# Substitutions in a minibinder against a Caldilineaceae response regulator

The starting design is an 89-residue minibinder with three helices, modelled against a response regulator from a Caldilineaceae bacterium. All structures and binding effects described here are inferred by computation rather than observed.

Target sequence, possibly one domain of the protein: MDVFMAVKQTETRQMSIRVLVVDDEEKLGRFVCMLLERMGYQASLCLSVDEAKRLLAQETWHLVISDIVLPGENGFDLIQWLKHHYPNIPVVAMTAHSTEAANHRIRKLGFVAVLHKPFSVDQFQRVVQQVGLPIEPLPINDTFF

Starting design: MKMKKKKLKGDKVTSNDMVEASDDYVEELGKRLGLSDDEKFKAMVLFADVAIESYMKNKGKEPEELLNKIQEDMDDLMDEIIKKYRKKQ

Predicted starting complex, target first:
């Protein structure tokens, strides 16, 4: 028996709302995914814009949370691409530093909200809730009659 | 044995505080038990999970007290893991 499995008390949930997290800081990105899962969402982490584009093409997604500063292409490039290909998917920006000018530019580019790093759990929950995603128990799994 | 507690760096408990504390506990646990990289990864998930749960239970507390309480709950998890790991031997 894996001792680490016996210590964790995790409730299994059926998750129909999918959130993609784009952040090259892997430990923080996984922490964000864990917060999203506690809110009842299914979350996946990717470390680059290129990986994000691939995952977005493969499945249906309901929210993207993306760091603005990424290696290679950045979150501004991703928002432009999303507006062209998947205009209905809301995008939340993560940023370590922001000025009034930067926040204004972020909003003009079509991000629906901004999460300033580092953030508290309360700030994270408020930002995600502002998007208007469901937080109710998930529907019965897709194993049907 | 208890970990030396991290002090609050700013005026609130943030994602950085919680991730860094989790990493410190995983490192110490790895030293004590000789954990593999896979076991360290699983431990990181467990400590981060306890940190979030403890945060949610205690968020009405003053920030320094909140961070201390989170780390106390991490101490409890570490003791539990060590106890179970040694029984497996």
């Amino acid at each position: 028996m894996d001792v680490f499995m016996a210590v964790k008390q995790t409730e299994t949930r059926q998750m129909s709302i999918r959130v993609l997290v784009v952040d090259d800081e892997e430990k923080l990105g996984r922490f964000v995914c864990m917060l999203l899962e506690r809110m009842g969402y299914q979350a996946s982490l990717c470390l680059s814009v290129d990986e994000a584009k691939r995952l977005l093409a493969q499945e249906t997604w309901h929210l993207v949370i993306s760091d603005i500063v990424l290696p290679g292409e950045n979150g501004f490039d991703l928002i432009q691409w999303l507006k062209h290909h998947y205009p209905n998917i809301p995008v939340v920006a993560m940023t370590a530093h922001s000025t009034e000018a930067a926040n204004h530019r972020i909003r003009k580019l079509g991000f629906v909200a901004v999460l300033h790093k580092p953030f508290s759990v309360d700030q994270f929950q408020r930002v995600v809730q502002q998007v208007g995603l469901p937080i109710e128990p998930l529907p019965i799994n897709d194993t049907f009659f | 044995m208890k970990m030396k507690k991290k002090k609050l760096k700013g005026d609130k408990v943030t994602s950085n505080d919680m991730v860094e504390a989790s990493d410190d506990y995983v490192e110490e646990l790895g030293k004590r038990l000789g954990l593999s990289d896979d076991e360290k990864f699983k431990a990181m998930v467990l400590f981060a999970d306890v940190a979030i749960e403890s945060y949610m239970k205690n968020k009405g507390k003053e920030p320094e007290e909140l961070l201390n309480k989170i780390q106390e709950d991490m101490d409890d998890l570490m003791d539990e893991i060590i106890k179970k790991y040694r029984k497996k031997q």

Binder helices 1 and 2 lie against the target helix bearing K27, R30, F31, M34, L35 and R38, a surface that mixes positive charges with hydrophobic side chains. Binder S15 forms a backbone hydrogen bond with target F119, while binder Y55 and K59 reach target D122. Parts of helices 2 and 3 also meet the target's N-terminal segment.

Each step modifies the parent, the best design so far. Target residues are always identified as such; all others belong to the binder.

## Step 1: F41->Y

In the F41->Y variant, predicted recognition of the target is improved over the parent. F41, in helix 2, rests against target R30. Tyrosine keeps that contact and adds a hydrogen bond, suggesting that an aromatic ring with a polar group suits the arginine. The binder also shifts, giving up contacts with target D2 and F4. This variant becomes the parent.

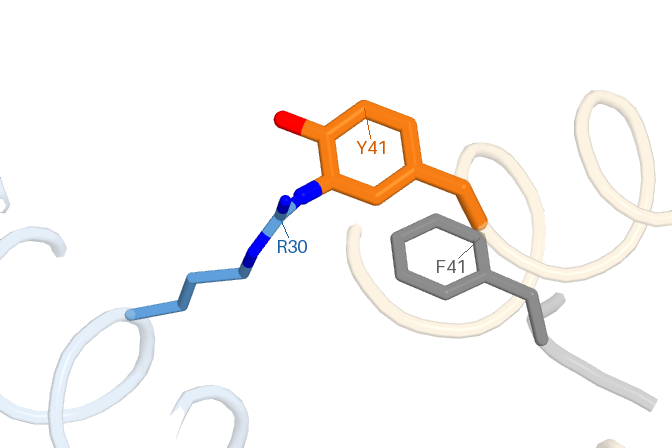
F41->Y beside target R30, with the old side chain in gray, the new one in orange and the target in blue. These views use one predicted model apiece and draw its polar contacts as dashes; some don't hold up in repeat predictions, and the text doesn't count them.

## Step 2: K84->L

The K84->L variant is expected to bind about as well as the parent. In the parent's pose, K84 of helix 3 has no stable partner, and leucine only grazes target V3 and V7. A shift restores packing against target F4 but brings D38 near the like charge of target D2. The parent is retained.

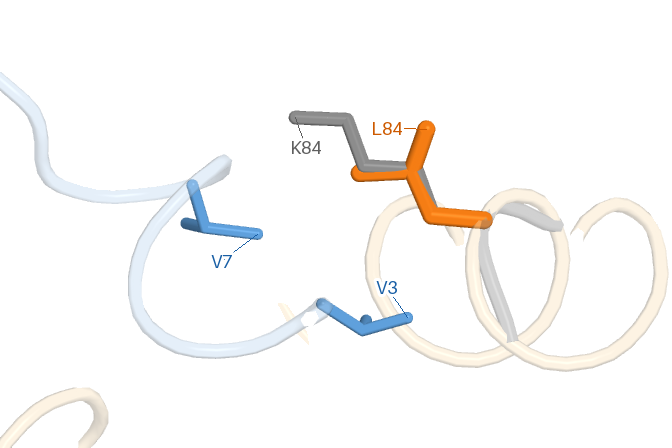
K84->L with target V3 and V7, the parent overlaid on the new pose.

## Step 3: M18->I and L46->F

If M18->I and L46->F are made, binding is predicted to be far poorer. M18, in helix 1, spans target F31 and V121, whereas the shorter, branched isoleucine reaches only the former in a shifted pose. Position 46 in helix 2 makes no lasting contact either way. Lost reach is a plausible cause, although the two effects cannot be separated. Neither substitution is kept.

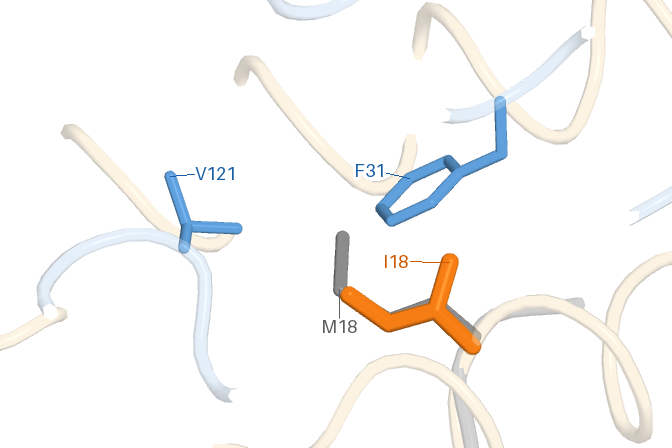
M18->I beside target F31 and V121.

## Step 4: V13->I and I81->M

With V13->I and I81->M, modelled recognition is poorer than in the parent. Loop position 13 brushes target S120 with either side chain. M81 in helix 3 picks up target F4, but the binder moves and T14 loses its packing against target F119. That exchange may be unfavorable, and the pair is dropped.

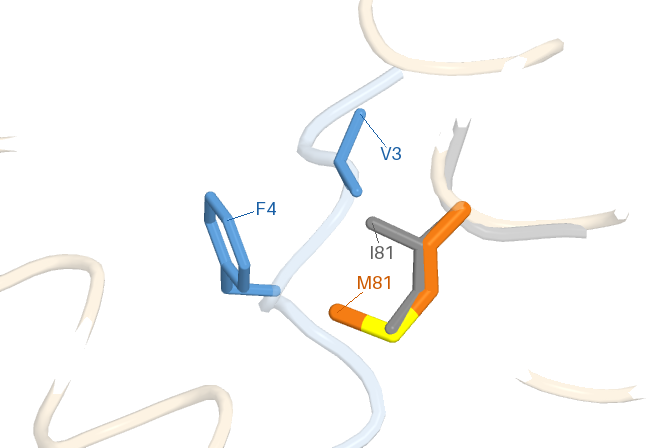
I81->M with target V3 and F4, the parent overlaid on the new pose.

## Step 5: Y41->W and I81->F

The variant with Y41->W and I81->F should, by prediction, bind about as well as the parent. Tryptophan gives up the hydrogen bond to target R30 but spreads across target E26, K27 and R30, while F81 finds no steady partner. The altered pose adds contacts with target L28 and F31, so broader packing may offset the lost bond. The parent stands.

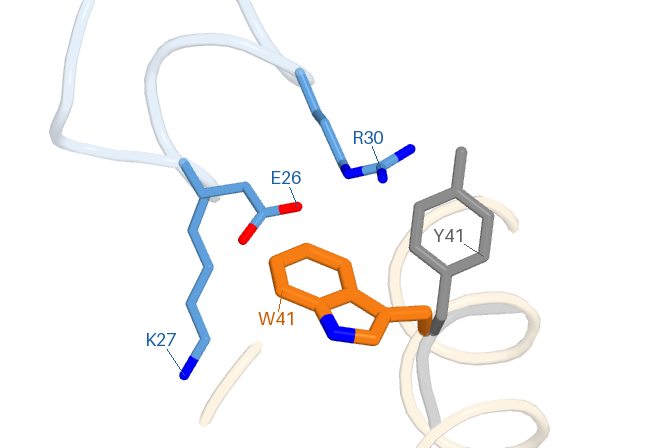
Y41->W with target E26, K27 and R30, the parent overlaid on the new pose.

## Step 6: Y55->N and E80->V

If Y55->N and E80->V are made, computed binding is comparable to the parent's. In helix 2, asparagine keeps tyrosine's contact with target V121 but loses its packing and hydrogen bond with target D122. Position 80 in helix 3 stays out of the interface. Elsewhere, a hydrogen bond to target R38 disappears, while E53 and M56 gain packing that may compensate. Neither substitution is carried forward.

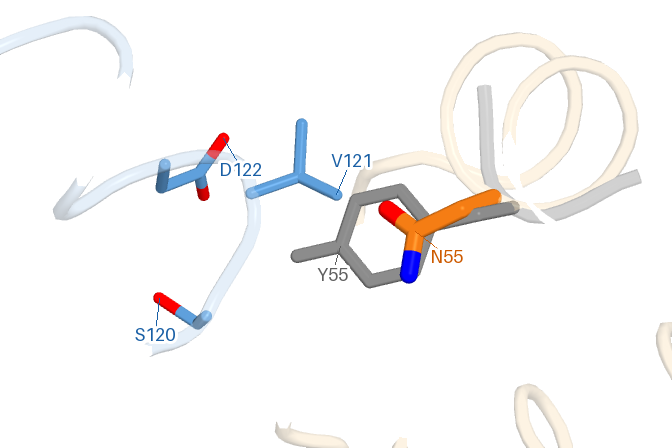
Y55->N beside target S120, V121 and D122.

## Step 7: I52->L and K57->S

In the variant with I52->L and K57->S, both in helix 2, predicted recognition is poorer. Leucine meets the same target residues as isoleucine (F31, M34, L35 and R38), and position 57 has no stable partner either way. However, the pose changes and M18 parts from target V121. Side-chain shape at 52 may therefore matter, though K57->S could contribute. The parent is retained.

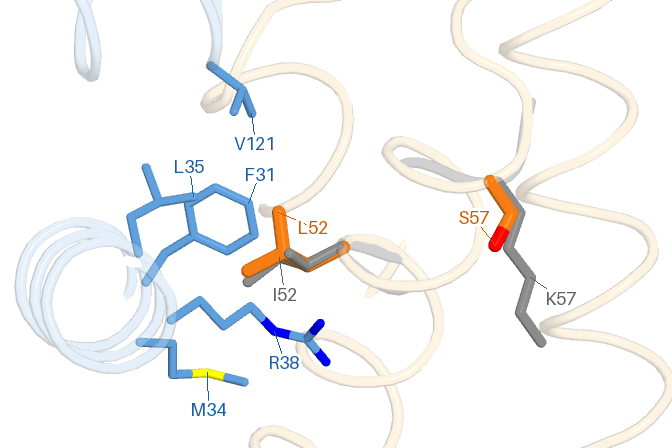
I52->L and K57->S with target F31, M34, L35, R38 and V121, the parent overlaid on the new pose.

## Step 8: K12->E and V45->D

The variant with K12->E and V45->D is expected to bind more tightly than the parent. Loop position 12, previously unengaged, now forms a hydrogen bond with target Q123. In helix 2, a valine that only skims target M34 becomes an aspartate salt-bridged to target R30. As the binder resettles, V19 gains target L28, packing on target F4 returns, and Y41 loses its hydrogen bond. This step alone cannot apportion the credit, and both substitutions enter the new parent.

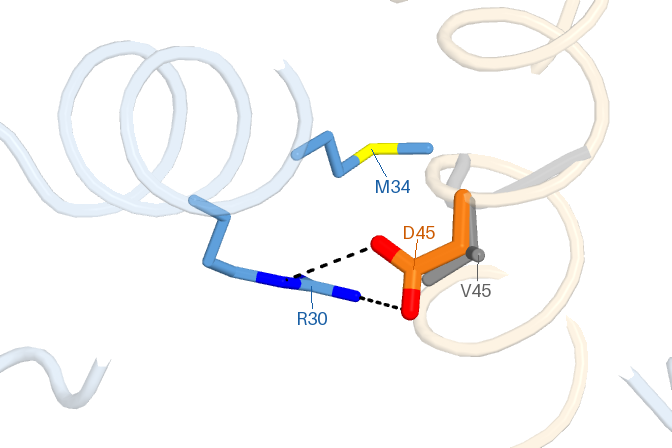
V45->D with target R30 and M34, the previous parent overlaid on the new pose.

## Step 9: N16->Q

If N16->Q is made, binding is predicted to be better. N16, in helix 1, contacts only target P118. Glutamine, one methylene longer, also reaches target L28 and forms a hydrogen bond with the backbone of target F119. The added length apparently lets one side chain engage both a helix and a loop of the target. Elsewhere, A48 gains target F31 and I52 loses target M34. This variant becomes the parent.

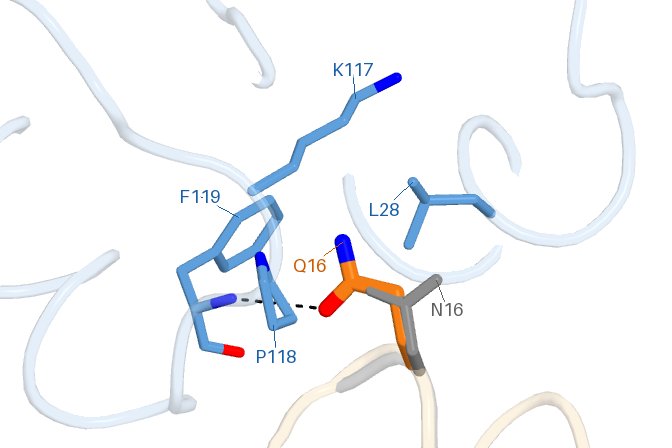
N16->Q among target L28, K117, P118 and F119.

## Step 10: D45->H and I52->W

With D45->H and I52->W, modelled recognition is poorer than in the parent. Histidine forfeits the salt bridge to target R30 and lies against target V7 instead. The bulky tryptophan gains target M34 but loses target F31, and neighboring A48 and D49 shed contacts. Lost charge pairing, disturbed packing or both could be responsible. The pair is discarded.

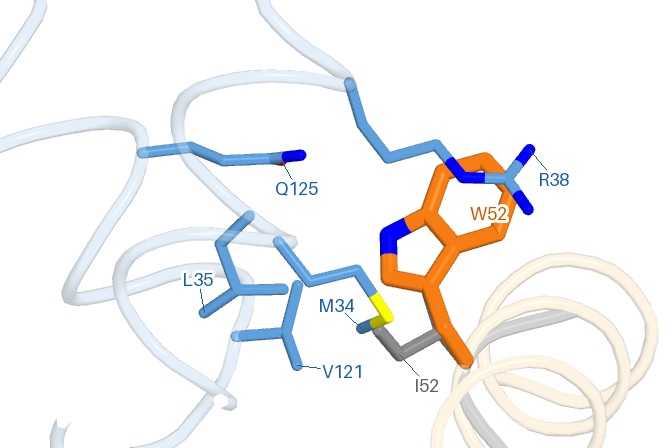
I52->W with target M34, L35, R38, V121 and Q125, the parent overlaid on the new pose.

## Step 11: E12->N and V19->D

The variant with E12->N and V19->D is expected to bind far less tightly than the parent. No reliable bound arrangement emerges, so its contacts are unknown. In the parent, E12 bonds to target Q123, and V19 of helix 1 nestles against target K27, L28 and F31. Burying a carboxylate at that largely nonpolar site is probably costly, although V19->D is not tested alone. The parent stands.

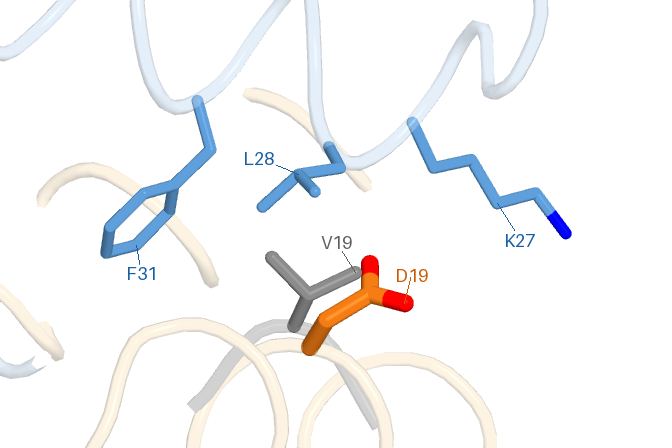
V19->D with target K27, L28 and F31, the variant overlaid on the parent's pose.

## Step 12: V19->S and D49->P

If V19->S and D49->P are made, computed binding is poorer. Serine keeps target F31 and bonds to the backbone of target K27, but loses target L28. Proline retains target M34 while removing the salt bridge and hydrogen bond to target R38; lacking an amide hydrogen, it may also strain helix 2. Either substitution could do the damage, and neither is kept.

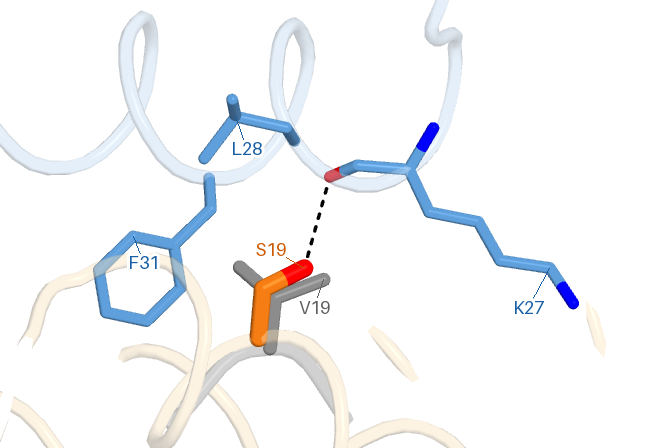
V19->S with target K27, L28 and F31, the parent overlaid on the new pose.

## Step 13: E53->D

In the E53->D variant, predicted recognition is about equal to the parent's. Both acids form a salt bridge from helix 2 to target R38, whose long, flexible side chain presumably accommodates the shorter partner. I52 regains target M34 without evident benefit. The parent keeps E53.

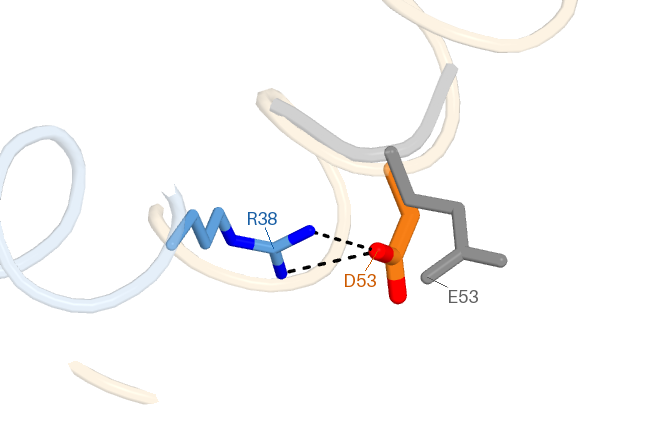
E53->D beside target R38.

## Step 14: A48->M

The A48->M variant should, by prediction, bind about as well as the parent. This helix 2 alanine already touches target F31 and M34, and methionine extends to target R30 too. Several neighbors gain packing, while D49 loses target M34. There seems to be room for a larger side chain but little reward for it, and A48 stays.

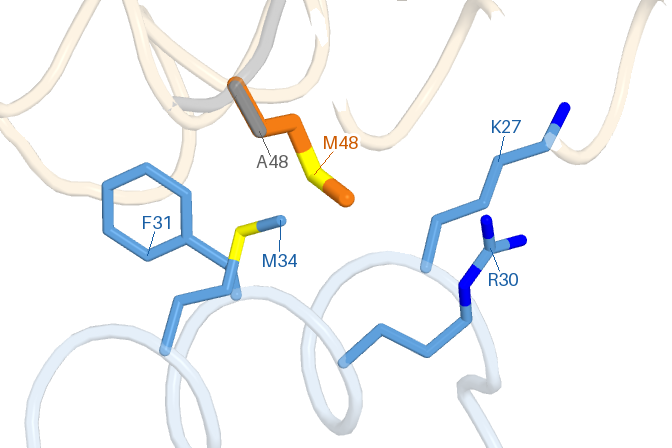
A48->M with target K27, R30, F31 and M34, the parent overlaid on the new pose.

## Step 15: E12->K

If E12->K is made, modelled binding is comparable to the parent's. Restoring the original lysine reduces the hydrogen bond with target Q123 to a glancing contact. Because this undoes half of step 8 at no clear cost, V45->D is the likelier source of that gain. The parent is unchanged.

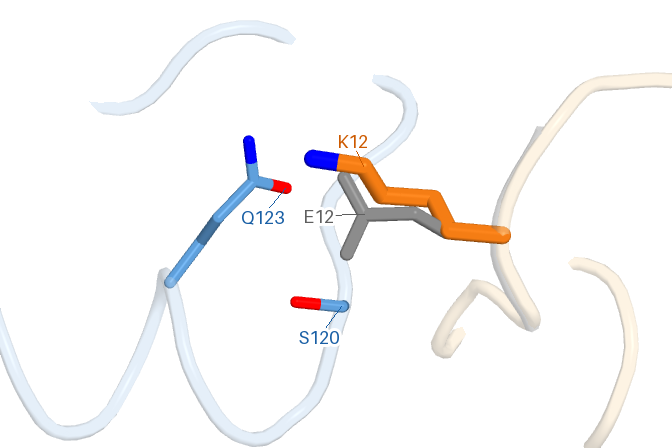
E12->K with target S120 and Q123, the parent overlaid on the new pose.

## Step 16: D49->N

In the D49->N variant, computed recognition roughly matches the parent's. The neutral amide loses the salt bridge and hydrogen bond to target R38 and only grazes that residue and target M34. D45 and I52 gain packing on target M34, which may compensate, and E53 may be partner enough for the arginine. The parent keeps D49.

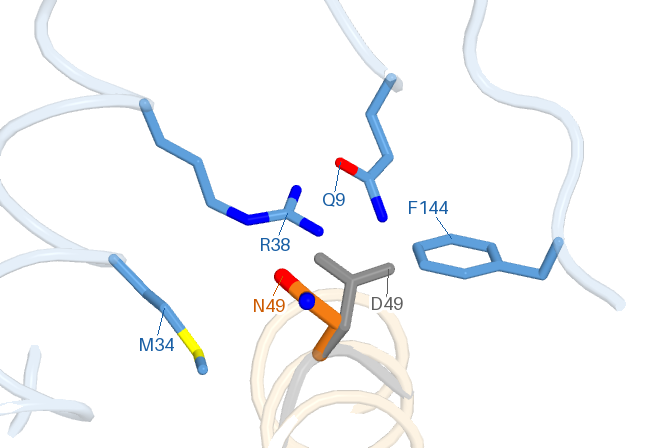
D49->N with target Q9, M34, R38 and F144, the parent overlaid on the new pose.

## Step 17: E12->D

The E12->D variant is expected to bind about as well as the parent. The shorter acid loses the hydrogen bond to target Q123 and finds no replacement. As with lysine, the result suggests that this loop contact contributes little. E12 remains.

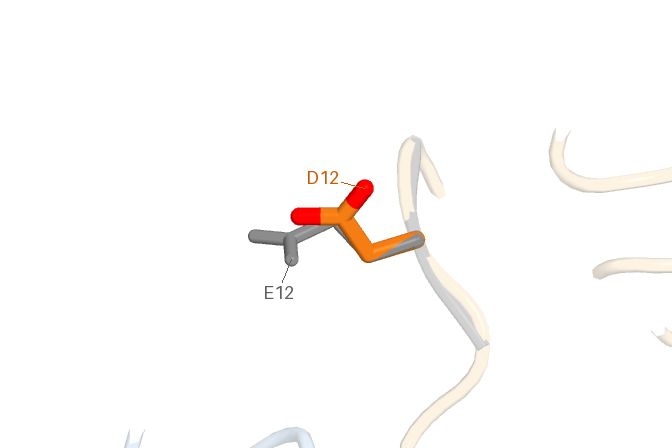
E12->D, the parent overlaid on the new pose, with no target residue near enough to draw.

## Step 18: E12->A and D23->L

If E12->A and D23->L are made, binding is predicted to be poorer. Alanine loses contact with target Q123. Leucine, in helix 1, still lies against target K27 but cannot form the aspartate's salt bridge. Given the tolerance of position 12, the lost charge pair is the more probable cause, though it is not isolated. Neither substitution is kept.

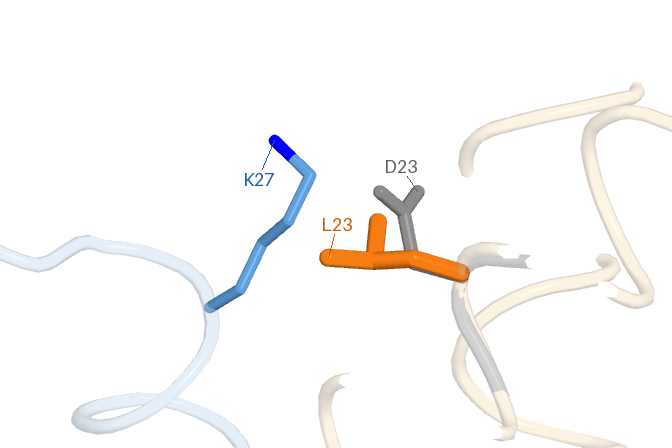
D23->L with target K27, the parent overlaid on the new pose.

## The resulting design

The best design is the variant from step 9, carrying K12->E, N16->Q, F41->Y and V45->D. It is predicted to bind far better than the starting design, and its interface is modelled with confidence.

Final sequence: MKMKKKKLKGDEVTSQDMVEASDDYVEELGKRLGLSDDEKYKAMDLFADVAIESYMKNKGKEPEELLNKIQEDMDDLMDEIIKKYRKKQ

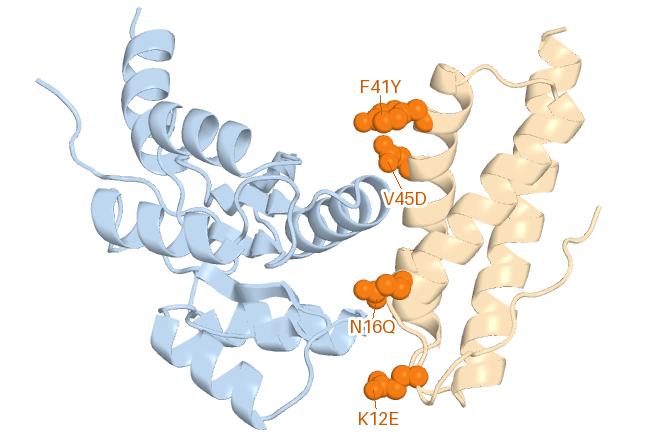
The final complex, with the target in pale blue, the binder in pale orange and the substituted side chains as orange spheres.

## What this target wants from a binder

The predictions favor a closely fitted hydrophobic center around target F31, supplied by methionine at 18, valine at 19 and isoleucine at 52. Beside it, S15 and a glutamine at 16 form hydrogen bonds with the backbone of target F119. Around this center, the predictions favor acids facing the target's basic residues: D23 for target K27, D45 for target R30, and either acid at 53 for target R38. At 41, tyrosine is preferred to phenylalanine, and tryptophan appears acceptable.

Not every visible contact seems to carry weight. Position 12 accepts either charge, 48 accepts methionine, and 49 and 55 tolerate asparagine. None of the variants altered in helix 3 improves predicted binding.

The predictions disfavor polar or charged residues at 19, reshaped side chains at 18 or 52, loss of the acids at 23 or 45, and proline within helix 2. Each of these cautions comes from paired substitutions, so it is less certain than the preferences for Q16 and Y41, which rest on single changes.